The surface covered by this nanobody runs along a helix of the target, a DUF4177 domain-containing protein from Roseobacteraceae, and onto the strands beside it, mixing charged side chains with hydrophobic ones. Nobody measured binding here: every structure and outcome came from computational prediction.

The target sequence was: MKQFENEVMTFKNGSARDGVKMRDTLSELGLAGWEVVSVVPCDLGSRELMVFLKRELDEAAASQEDAA

The starting nanobody was: QVQLQESGGGLVQAGGSLRLSCAASGNTRNILVMGWYRQAPGKERELVASISLRGLTNYADSVKGRFTISRDNAKNTVYLQMNSLKPEDTAVYYCAAADALRGTIYDLEEEDYDYWGQGTQVTVSS

Modelled complex:
Amino acid sequence: MKQFENEVMTFKNGSARDGVKMRDTLSELGLAGWEVVSVVPCDLGSRELMVFLKRELDEAAASQEDAA
Amino acid sequence: QVQLQESGGGLVQAGGSLRLSCAASGNTRNILVMGWYRQAPGKERELVASISLRGLTNYADSVKGRFTISRDNAKNTVYLQMNSLKPEDTAVYYCAAADALRGTIYDLEEEDYDYWGQGTQVTVSS
């Protein structure tokens, strides 16, 4: 069965430069297997964004607990 | 939990070359950035070079053109090729790795690195 890790991260959202940094960071996280699930503002001014991520547990990590 | 093991240090004459290796073991799926720091006697530890999963590199000005960082993601190993070595390159070289959950690959400071090796001595004689 598929199992997932979940994480929540925050990113600044105050300038175009912040957007470039966020894109590049999310791209690196994607190579590590993280998929963006949703993005929500941390506050009414949306100066920070809360990003929810999931990553599928790899077969080796998932099976370590079962000794299979 | 990630363990880093450096190798490849030693004594070399000025103008010579060395290649450092750092193998990561444990739960390495979370390692986004790996790099090398160095500390000479009586000096603060300083960044030498870093590399991301995509191959984005950063070098200290003092080593640009002489040192090359590379990464083998399949082996979870980072390498530092050090050419044209000078006596001022003499230091303990530390491998360091930053967890993916730090939220950025930019402007990482020494305190942003979660895992550190024990260090390997590089000595460059004149």
């Amino acid at each position: 069965m598929k199992q997932f890790e979940n994480e929540v991260m925050t990113f600044k959202n105050g300038s175009a430069r912040d957007g470039v940094k966020m894109r590049d960071t999310l791209s690196e996280l994607g190579l590590a297997g993280w998929e963006v699930v949703s993005v929500v503002p941390c506050d009414l001014g949306s100066r920070e964004l809360m990003v929810f991520l999931k990553r599928e547990l790899d077969e080796a990590a998932a099976s370590q607990e079962d000794a299979a | 939990q990630v363990q880093l093991q450096e190798s490849g240090g030693g004594l070399v004459q000025a103008g010579g070359s060395l290649r450092l290796s750092c193998a990561a073991s444990g739960n390495t799926r979370n390692i986004l950035v790996m790099g090398w720091y160095r500390q000479a006697p009586g000096k603060e530890r300083e960044l030498v070079a870093s590399i991301s999963l995509r191959g984005l590199t950063n070098y200290a000005d003092s080593v640009k053109g002489r040192f090359t960082i590379s990464r083998d993601n399949a082996k979870n190993t980072v390498y530092l090729q050090m050419n044209s070595l000078k006596p001022e390159d003499t230091a303990v070289y530390y491998c360091a790795a930053a967890d993916a959950l730090r939220g950025t690959i930019y402007d990482l400071e020494e305190e942003d690195y979660d895992y550190w090796g024990q260090g390997t001595q590089v000595t460059v004689s004149s």

Numbering is sequential along each chain and follows no antibody scheme. Every substitution was in the binder, and each step was built on, and compared with, the best design so far. The starting design could not be placed on the target with confidence.

I'd call the first step, arginine 29 to asparagine in CDR1 with serine 52 to leucine and leucine 53 to proline in CDR2, a predicted loser for binding. Neither parent nor variant settled into a credible pose, so there were no contacts to explain the drop. The starting design stayed.

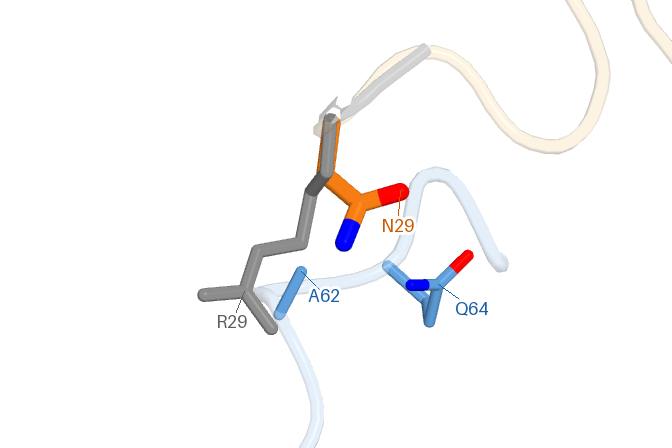
Arginine 29 to asparagine near target Ala62 and Gln64, with the old binder laid onto the new pose and, as in all close-ups, the old side chain gray, the new one orange and target residues blue. In every panel, a dashed line is a polar contact in that particular model; the discussion ignores those that don't recur across predictions.

What arginine 29 to phenylalanine produced, together with leucine 101 to serine and glycine 103 to aspartate in CDR3, was weaker predicted binding. The placement remained uncertain, so I could not read anything into the individual side chains, and all were discarded.

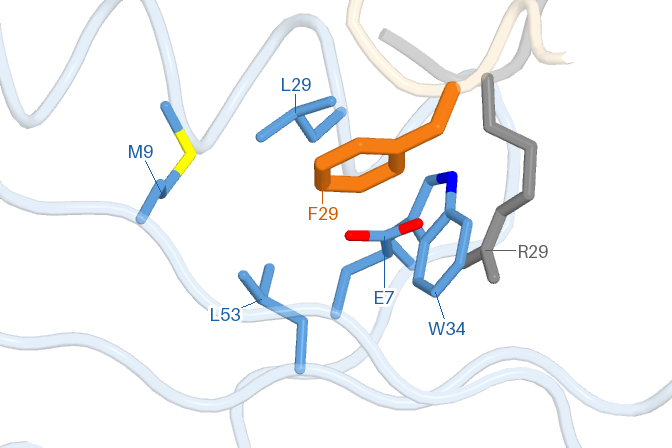
Arginine 29 to phenylalanine near target Glu7, Met9, Leu29 and Trp34, with the old binder laid onto the new pose.

Introducing leucine 32 to isoleucine in CDR1 gave a large improvement in predicted binding. A defined pose appeared, with the new Ile32 against Leu29 of the target helix. The two side chains are isomers, but isoleucine branches closer to the backbone, which may have suited that hydrophobic spot or steadied the loop. This became the best design so far.

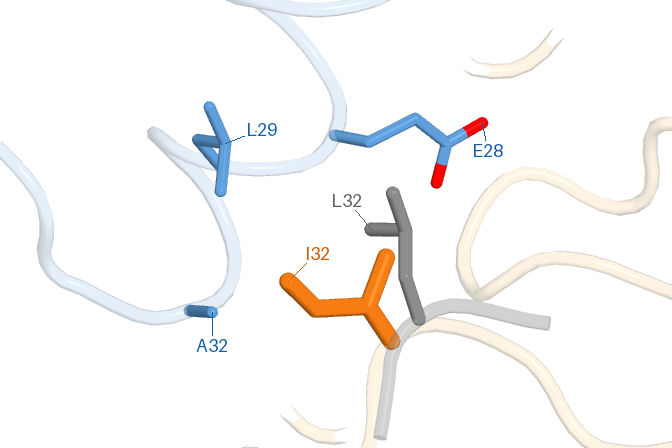
Leucine 32 to isoleucine, with target Glu28, Leu29 and Ala32.

With leucine 53 to isoleucine in CDR2, the binder was predicted to outperform the best design so far. Either residue hydrogen-bonded through its backbone to target Glu28 and laid its side chain against target Leu31 and Ala32. That patch seemed to welcome both aliphatic shapes, and the unchanged contacts did not explain the gain. Ile53 was carried forward.

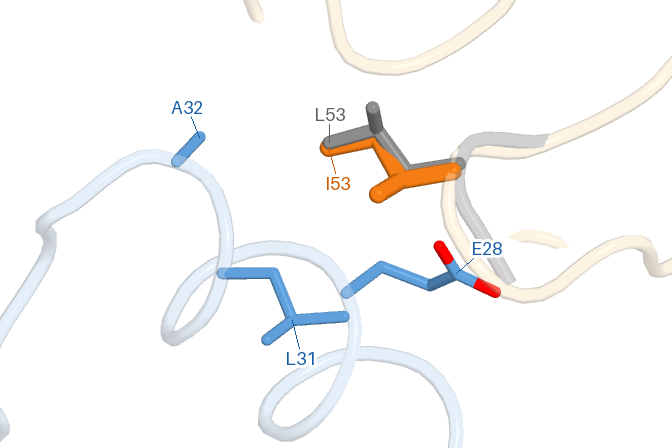
Leucine 53 to isoleucine, with target Glu28, Leu31 and Ala32.

In this binder, glycine 103 to leucine with tyrosine 106 to lysine sharply reduced predicted binding. Gly103 had only grazed target Met9 and Thr25, whereas Tyr106 had rested against target Lys21 and Asp24 and hydrogen-bonded to the aspartate. The variant had no reliable pose at all. I suspected the loss of the tyrosine, but the leucine could also have contributed. Neither was kept.

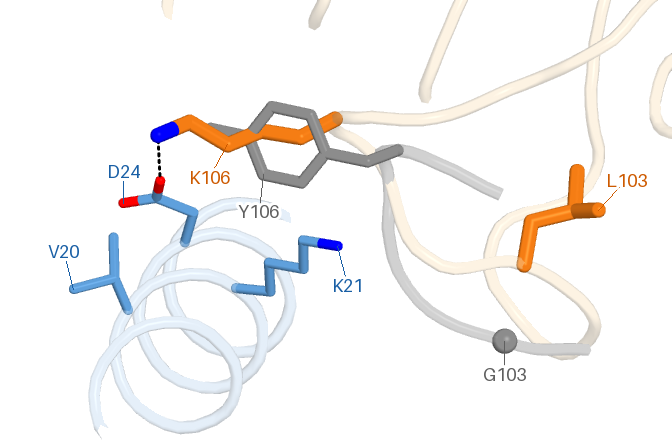
Tyrosine 106 to lysine and glycine 103 to leucine, with target Val20, Lys21 and Asp24.

The binder with leucine 101 to histidine and glycine 103 to serine fell far below the best design so far in the prediction. Leu101 had lightly touched target Met9, Thr25 and Leu29; histidine only brushed Glu7 and Met9, and the serine brushed Thr25. Binder Thr104 also left target Lys21. New contacts from binder Arg29 to target Arg55 and binder Ala100 to target Trp34 did not compensate. Polar groups may have suited this largely hydrophobic area poorly, and the pair was dropped.

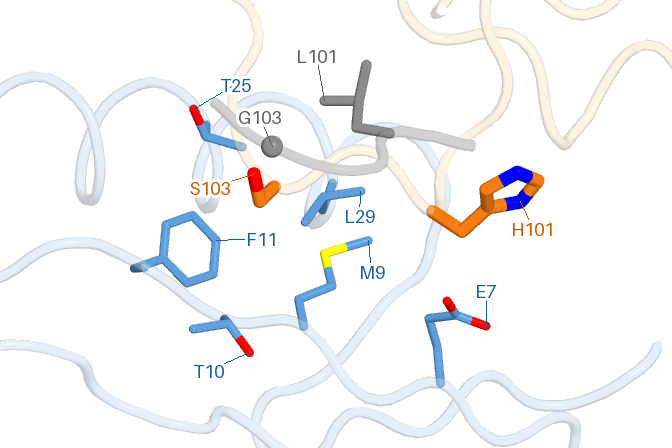
Leucine 101 to histidine and glycine 103 to serine, with target Glu7, Met9, Phe11, Thr25 and Leu29.

I'd call isoleucine 31 to alanine, isoleucine 53 back to leucine and arginine 54 to asparagine, taken together, a predicted winner. Position 31 had no persistent contact either way, and Leu53 kept the backbone bond to target Glu28 and the contact with Leu31, though not with Ala32. Arg54 had formed a salt bridge with target Asp24; the shorter Asn54 gave that up and hydrogen-bonded to Ser27 and Glu28, preserving its backbone bond to Glu28.

Elsewhere, binder Arg29, Ile32 and Leu101 gained contacts with target Arg55, Ala32 and Glu7, respectively. A compact amide may have let the loops seat better, though no substitution could be credited alone. All three went forward.

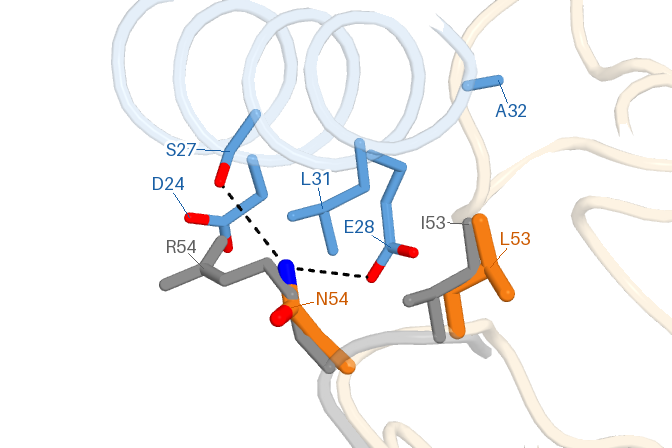
Arginine 54 to asparagine and isoleucine 53 to leucine, with target Asp24, Ser27, Glu28, Leu31 and Ala32.

What asparagine 30 to aspartate produced was essentially unaltered predicted binding. A hydrogen bond to target Arg55 became a salt bridge. That sounds like an upgrade, but the cost of stripping water from a charged group can cancel the attraction, and perhaps did here. Asn30 stayed.

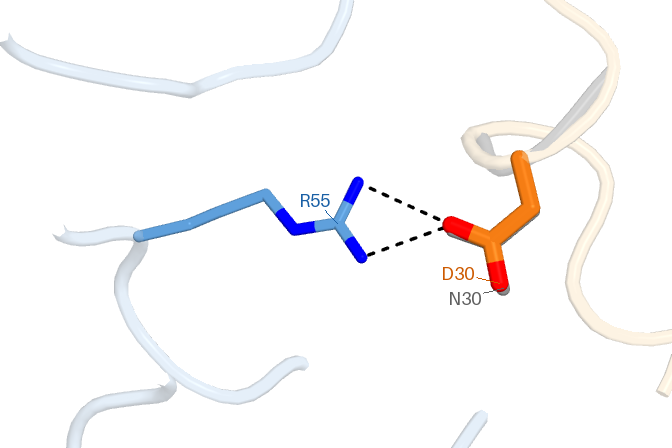
Asparagine 30 to aspartate, with target Arg55.

Introducing arginine 29 to lysine with asparagine 54 to isoleucine gave a steep decline in predicted binding. Arg29 had formed a salt bridge with target Glu5, hydrogen-bonded to the backbone of Glu56 and lain against Arg55 despite their like charges. Lysine kept the charge but merely skimmed Ala32, Arg55 and Glu56, perhaps for want of the flat guanidinium group with its several donors.

Ile54 retained the backbone bond and lay along the target helix, but could not make the side-chain hydrogen bonds to Ser27 and Glu28. Binder Ile32 and Leu101 also came off target Leu29, and binder Ile105 lost its packing against Thr25. Both substitutions were set aside.

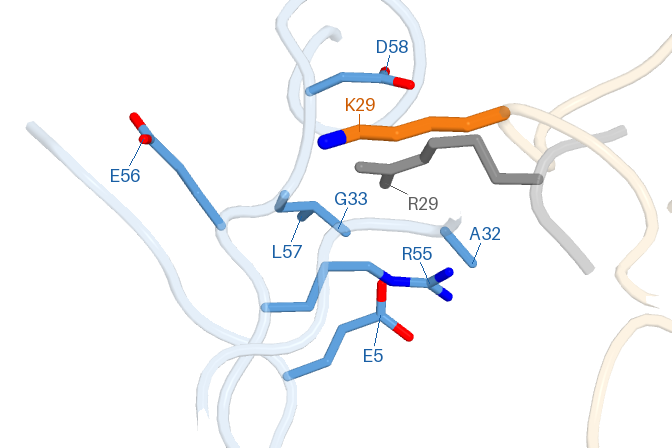
Arginine 29 to lysine, with target Glu5, Ala32, Arg55 and Glu56.

Given asparagine 27 to leucine and arginine 102 to isoleucine, the binder was predicted to underperform the best design so far. Position 27 lost a faint contact with target Glu65, while position 102 grazed target Met9 as before. The larger changes were indirect: binder Arg29 lost its salt bridge to Glu5, Asn30 its bond to Arg55 and Leu101 its contact with Glu7. That apparently outweighed new packing of binder Thr28 against target Asp58 and binder Leu53 against Ala32, and the pair was not retained.

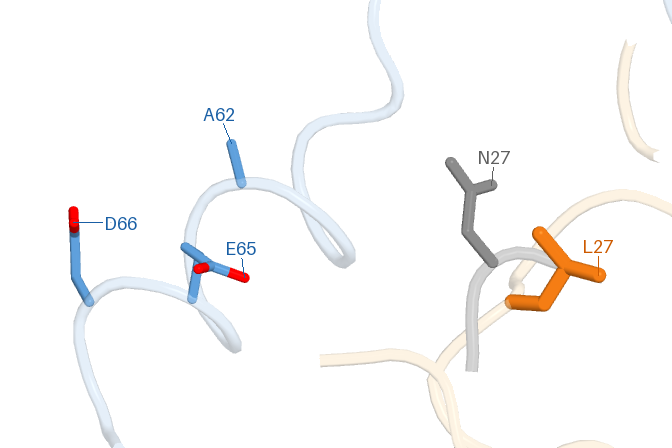
Asparagine 27 to leucine, with target Ala62, Glu65 and Asp66.

In this binder, arginine 29 to glycine, asparagine 54 to glutamate and leucine 101 to threonine greatly reduced predicted binding, and the pose became unreliable. Together they removed the arginine's reach to target Glu5, replaced an amide beside target Glu28 with an acid, and shortened a leucine that by now nestled among target Glu7, Met9, Leu29 and Trp34. Any of these could have done the damage, and none was kept.

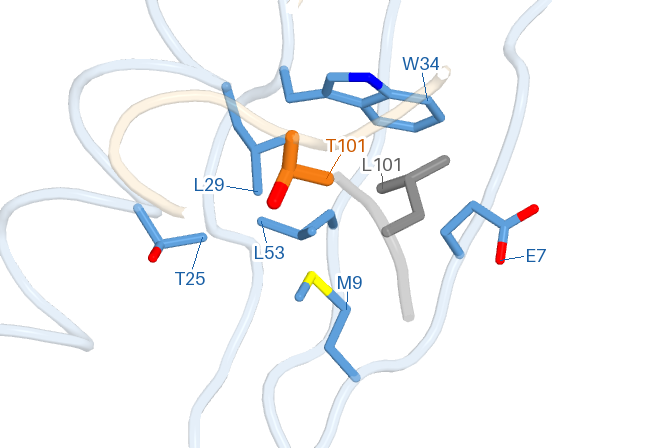
Leucine 101 to threonine among target Glu7, Met9, Leu29 and Trp34, with the variant laid onto the earlier design's pose.

The binder with threonine 28 to isoleucine, threonine 104 to tyrosine and tyrosine 106 to arginine was predicted to trail the best design so far. Position 28 made no lasting contact in either form. Thr104 had touched target Phe11 and Lys21, whereas Tyr104 took up Lys21 and Asp24, the former partners of Tyr106. Arg106 found no steady partner, and binder Ile105 lost its hold on target Asp24 and Thr25, including a backbone hydrogen bond. Moving the ring along CDR3 apparently did not reproduce the original fit, so the earlier design stood.

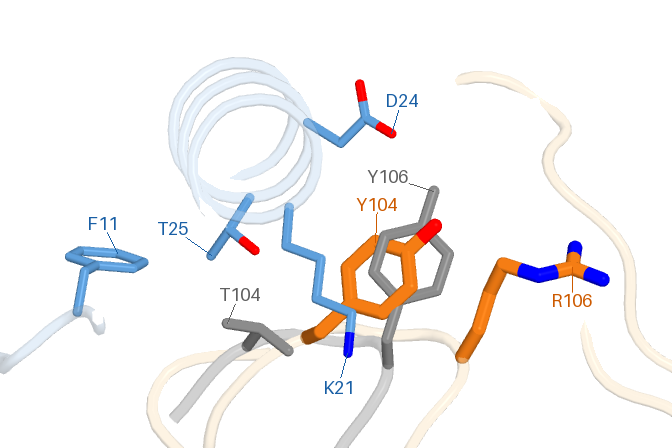
Threonine 104 to tyrosine and tyrosine 106 to arginine, with target Phe11, Lys21, Asp24 and Thr25.

I'd call threonine 28 to glycine with tyrosine 106 to alanine a heavy predicted loser. Gly28 just brushed target Asp58. Ala106 still touched target Lys21 but lost the tyrosine's packing and hydrogen bond with Asp24. Binder Leu101 also left target Glu7 and Trp34, and Asn30 let go of Arg55. This again suggested that the tyrosine helped to seat CDR3, although the glycine may have loosened CDR1 too. Both were discarded.

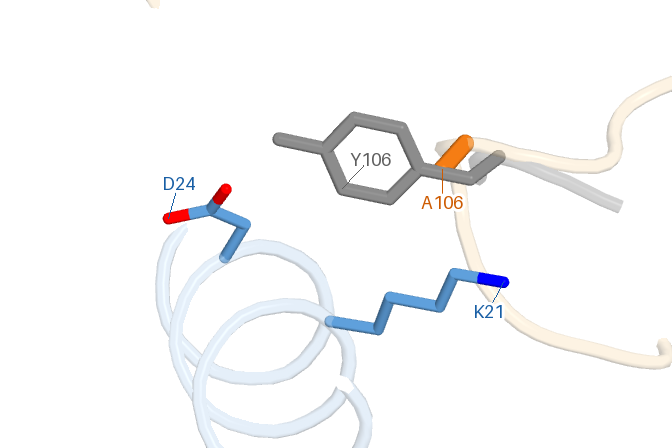
Tyrosine 106 to alanine, with target Lys21 and Asp24.

What glycine 26 to serine produced was weaker predicted binding. Neither residue held on to the target, yet binder Asn30 lost its bond to Arg55, Ile32 its contact with target Leu29 and Asn54 its side-chain bond to Glu28, while Leu53 gained Ala32. Glycine allows backbone angles that other residues resist, so I inferred an effect on the shape of CDR1. Gly26 stayed.

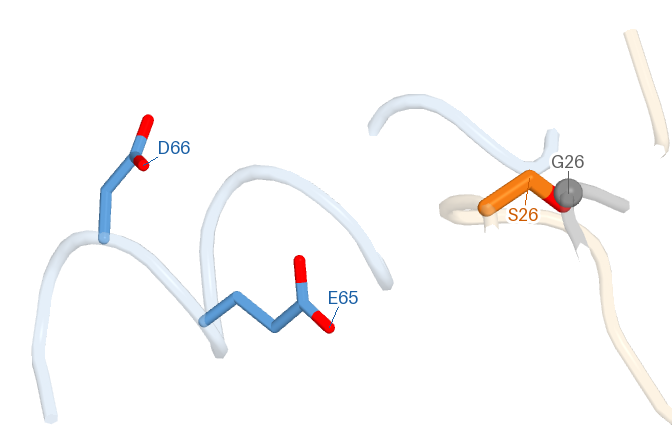
Glycine 26 to serine, with target Glu65 and Asp66.

Introducing glycine 26 to valine with asparagine 54 to aspartate gave a large decline in predicted binding. The pose shifted, with Val26 grazing target Ala61 and Gln64. Asp54 kept the backbone bond to Glu28 and touched Leu31, but lost the side-chain bonds to Ser27 and Glu28 and put a negative charge beside that glutamate. Binder Asn30 also lost Arg55, and Leu101 left Glu7 and Leu29. Repulsion and a strained CDR1 were both plausible causes, and the pair was dropped.

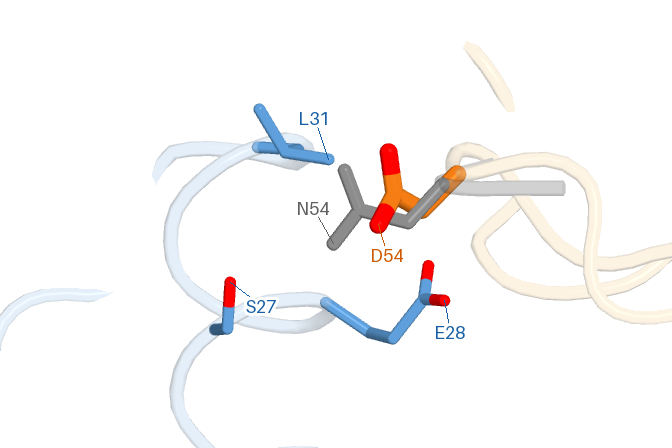
Asparagine 54 to aspartate, with target Ser27, Glu28 and Leu31.

Carrying arginine 29 to tryptophan, glycine 103 to arginine and tyrosine 106 to aspartate, the binder was predicted to underperform the best design so far by a wide margin. No trustworthy pose remained. The side chains that had bonded to target Glu5 and Asp24 were gone, and the new aspartate would have faced a like charge in Asp24. I could not separate these effects from that of Arg103, and nothing was carried forward.

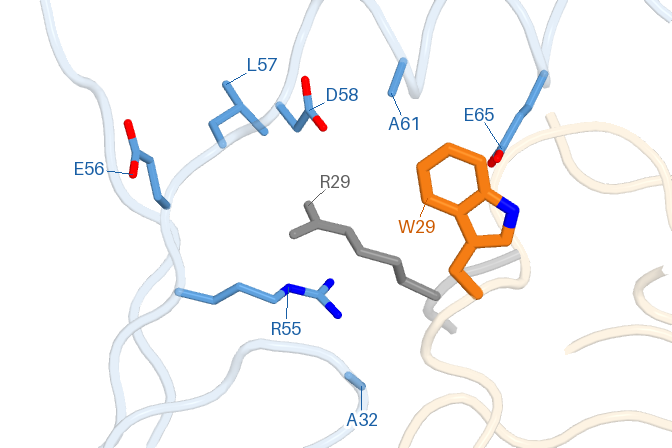
Arginine 29 to tryptophan near target Arg55, Glu56 and Asp58, with the variant laid onto the earlier design's pose.

In this binder, serine 52 to threonine with glycine 103 to valine boosted predicted binding. Thr52 preserved the serine's hydrogen bond and packing with target Glu28, and Val103, like the glycine, only skimmed Met9 and Thr25. The gains appeared nearby, where binder Ile32 now met Glu28 and binder Asp107 lay against target Lys21. Both new residues branch close to the backbone and may have steadied their loops, though their shares could not be told apart. This became the best design so far.

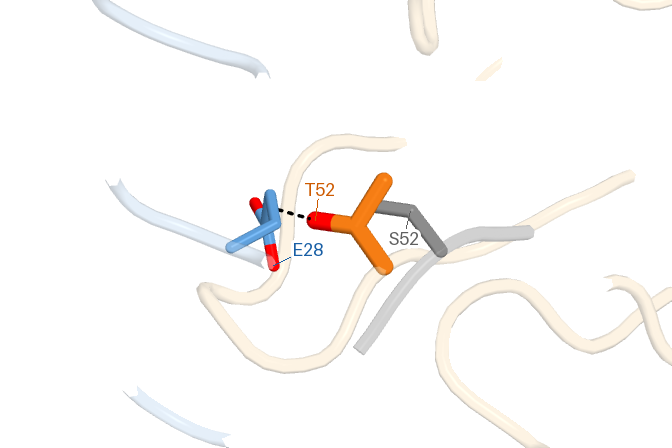
Serine 52 to threonine, with target Glu28.

The binder with isoleucine 32 to threonine, threonine 52 to asparagine and alanine 100 to isoleucine fell far short of the best design so far in the prediction. Ile32 had sat against target Glu28, Leu29 and Ala32; threonine traded that for a hydrogen bond to Glu28, while Asn52 lost its own bond to the glutamate. The bulkier Ile100 reached Leu29 and Ala32, where Ala100 had only grazed Met9, Thr25 and Leu29.

Despite some new contacts elsewhere, binder Arg29 lost its salt bridge to Glu5, Asn54 its backbone bond to Glu28 and Leu101 its contact with Leu29. Covering the hydrophobic patch from another position seemed a poor replacement, and the set was rejected.

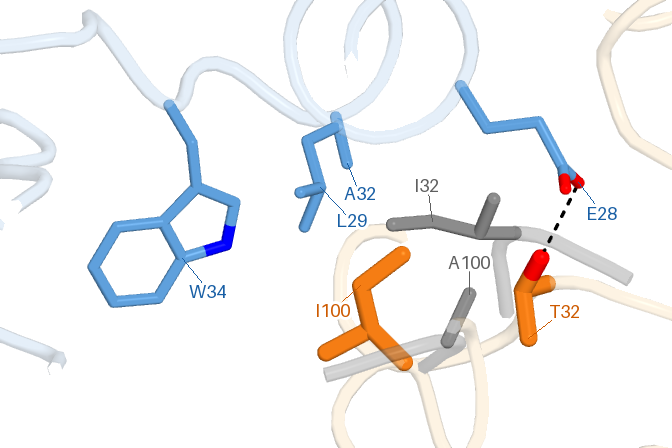
Alanine 100 to isoleucine and isoleucine 32 to threonine, with target Glu28, Leu29, Ala32 and Trp34.

I'd call aspartate 107 to lysine a predicted loser by a large margin. Asp107 had lain against target Lys21 and formed a salt bridge with it, whereas lysine made no stable contact, presumably repelled by the like charge. Binder Ile32 also came away from target Glu28 and Leu29, and Gln1 from Glu65. As a lone substitution, this was good evidence that the charge pairing mattered in the model, and Asp107 stayed.

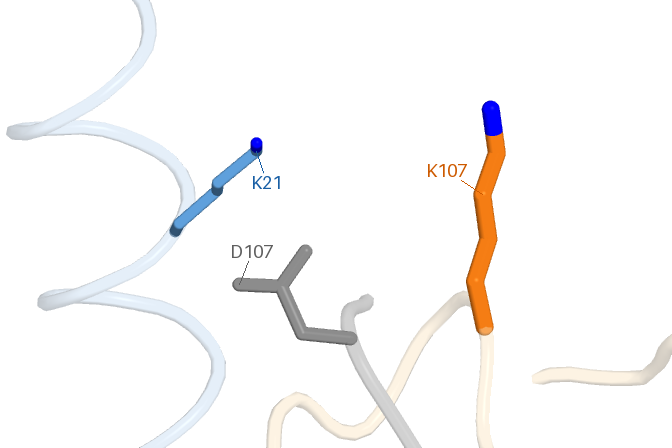
Aspartate 107 to lysine, with target Lys21.

The best design overall was therefore the one that had gained Thr52 and Val103 on top of Ala31, Ile32 and Asn54, with position 53 back at leucine. It had a confidently modelled interface and was predicted to bind far better than the start.

Its sequence was: QVQLQESGGGLVQAGGSLRLSCAASGNTRNAIVMGWYRQAPGKERELVASITLNGLTNYADSVKGRFTISRDNAKNTVYLQMNSLKPEDTAVYYCAAADALRVTIYDLEEEDYDYWGQGTQVTVSS

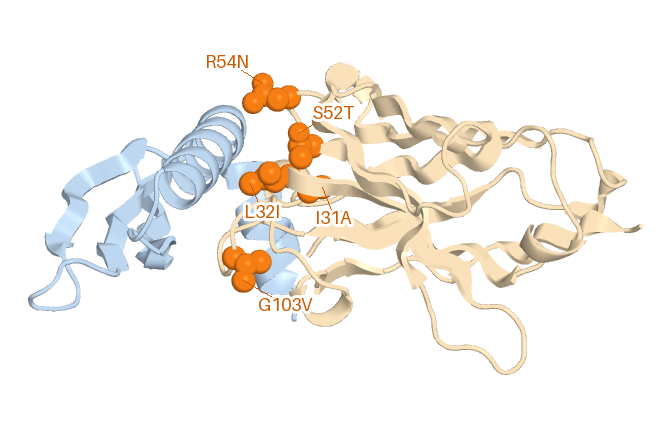
The whole final complex, with the target pale blue, the binder pale orange and the side chains that differ from the start shown as orange spheres.

What the predictions favored was a hydrophobic center with well-matched polar contacts around it. At the center, the binder did best with isoleucine at 32 against target Leu29 and Ala32, leucine at 101 against Leu29 and Trp34, and leucine or isoleucine at 53 over Leu31. Target Ser27 and Glu28 were best served by compact, neutral hydrogen-bonding residues, threonine at 52 and asparagine at 54. In CDR3, Ile105 lay along the target helix, Tyr106 covered Lys21 and bonded to Asp24, and Asp107 paired with Lys21. In CDR1, Arg29 reached target Glu5 and Glu56, while either asparagine or aspartate at 30 served Arg55.

The predictions argued most directly against a positive charge at binder position 107 and against replacing Gly26. With less certainty, since those substitutions came in combination, they also disfavored an acid at 54, polar residues at 32 or 101, and giving up Arg29 or Tyr106.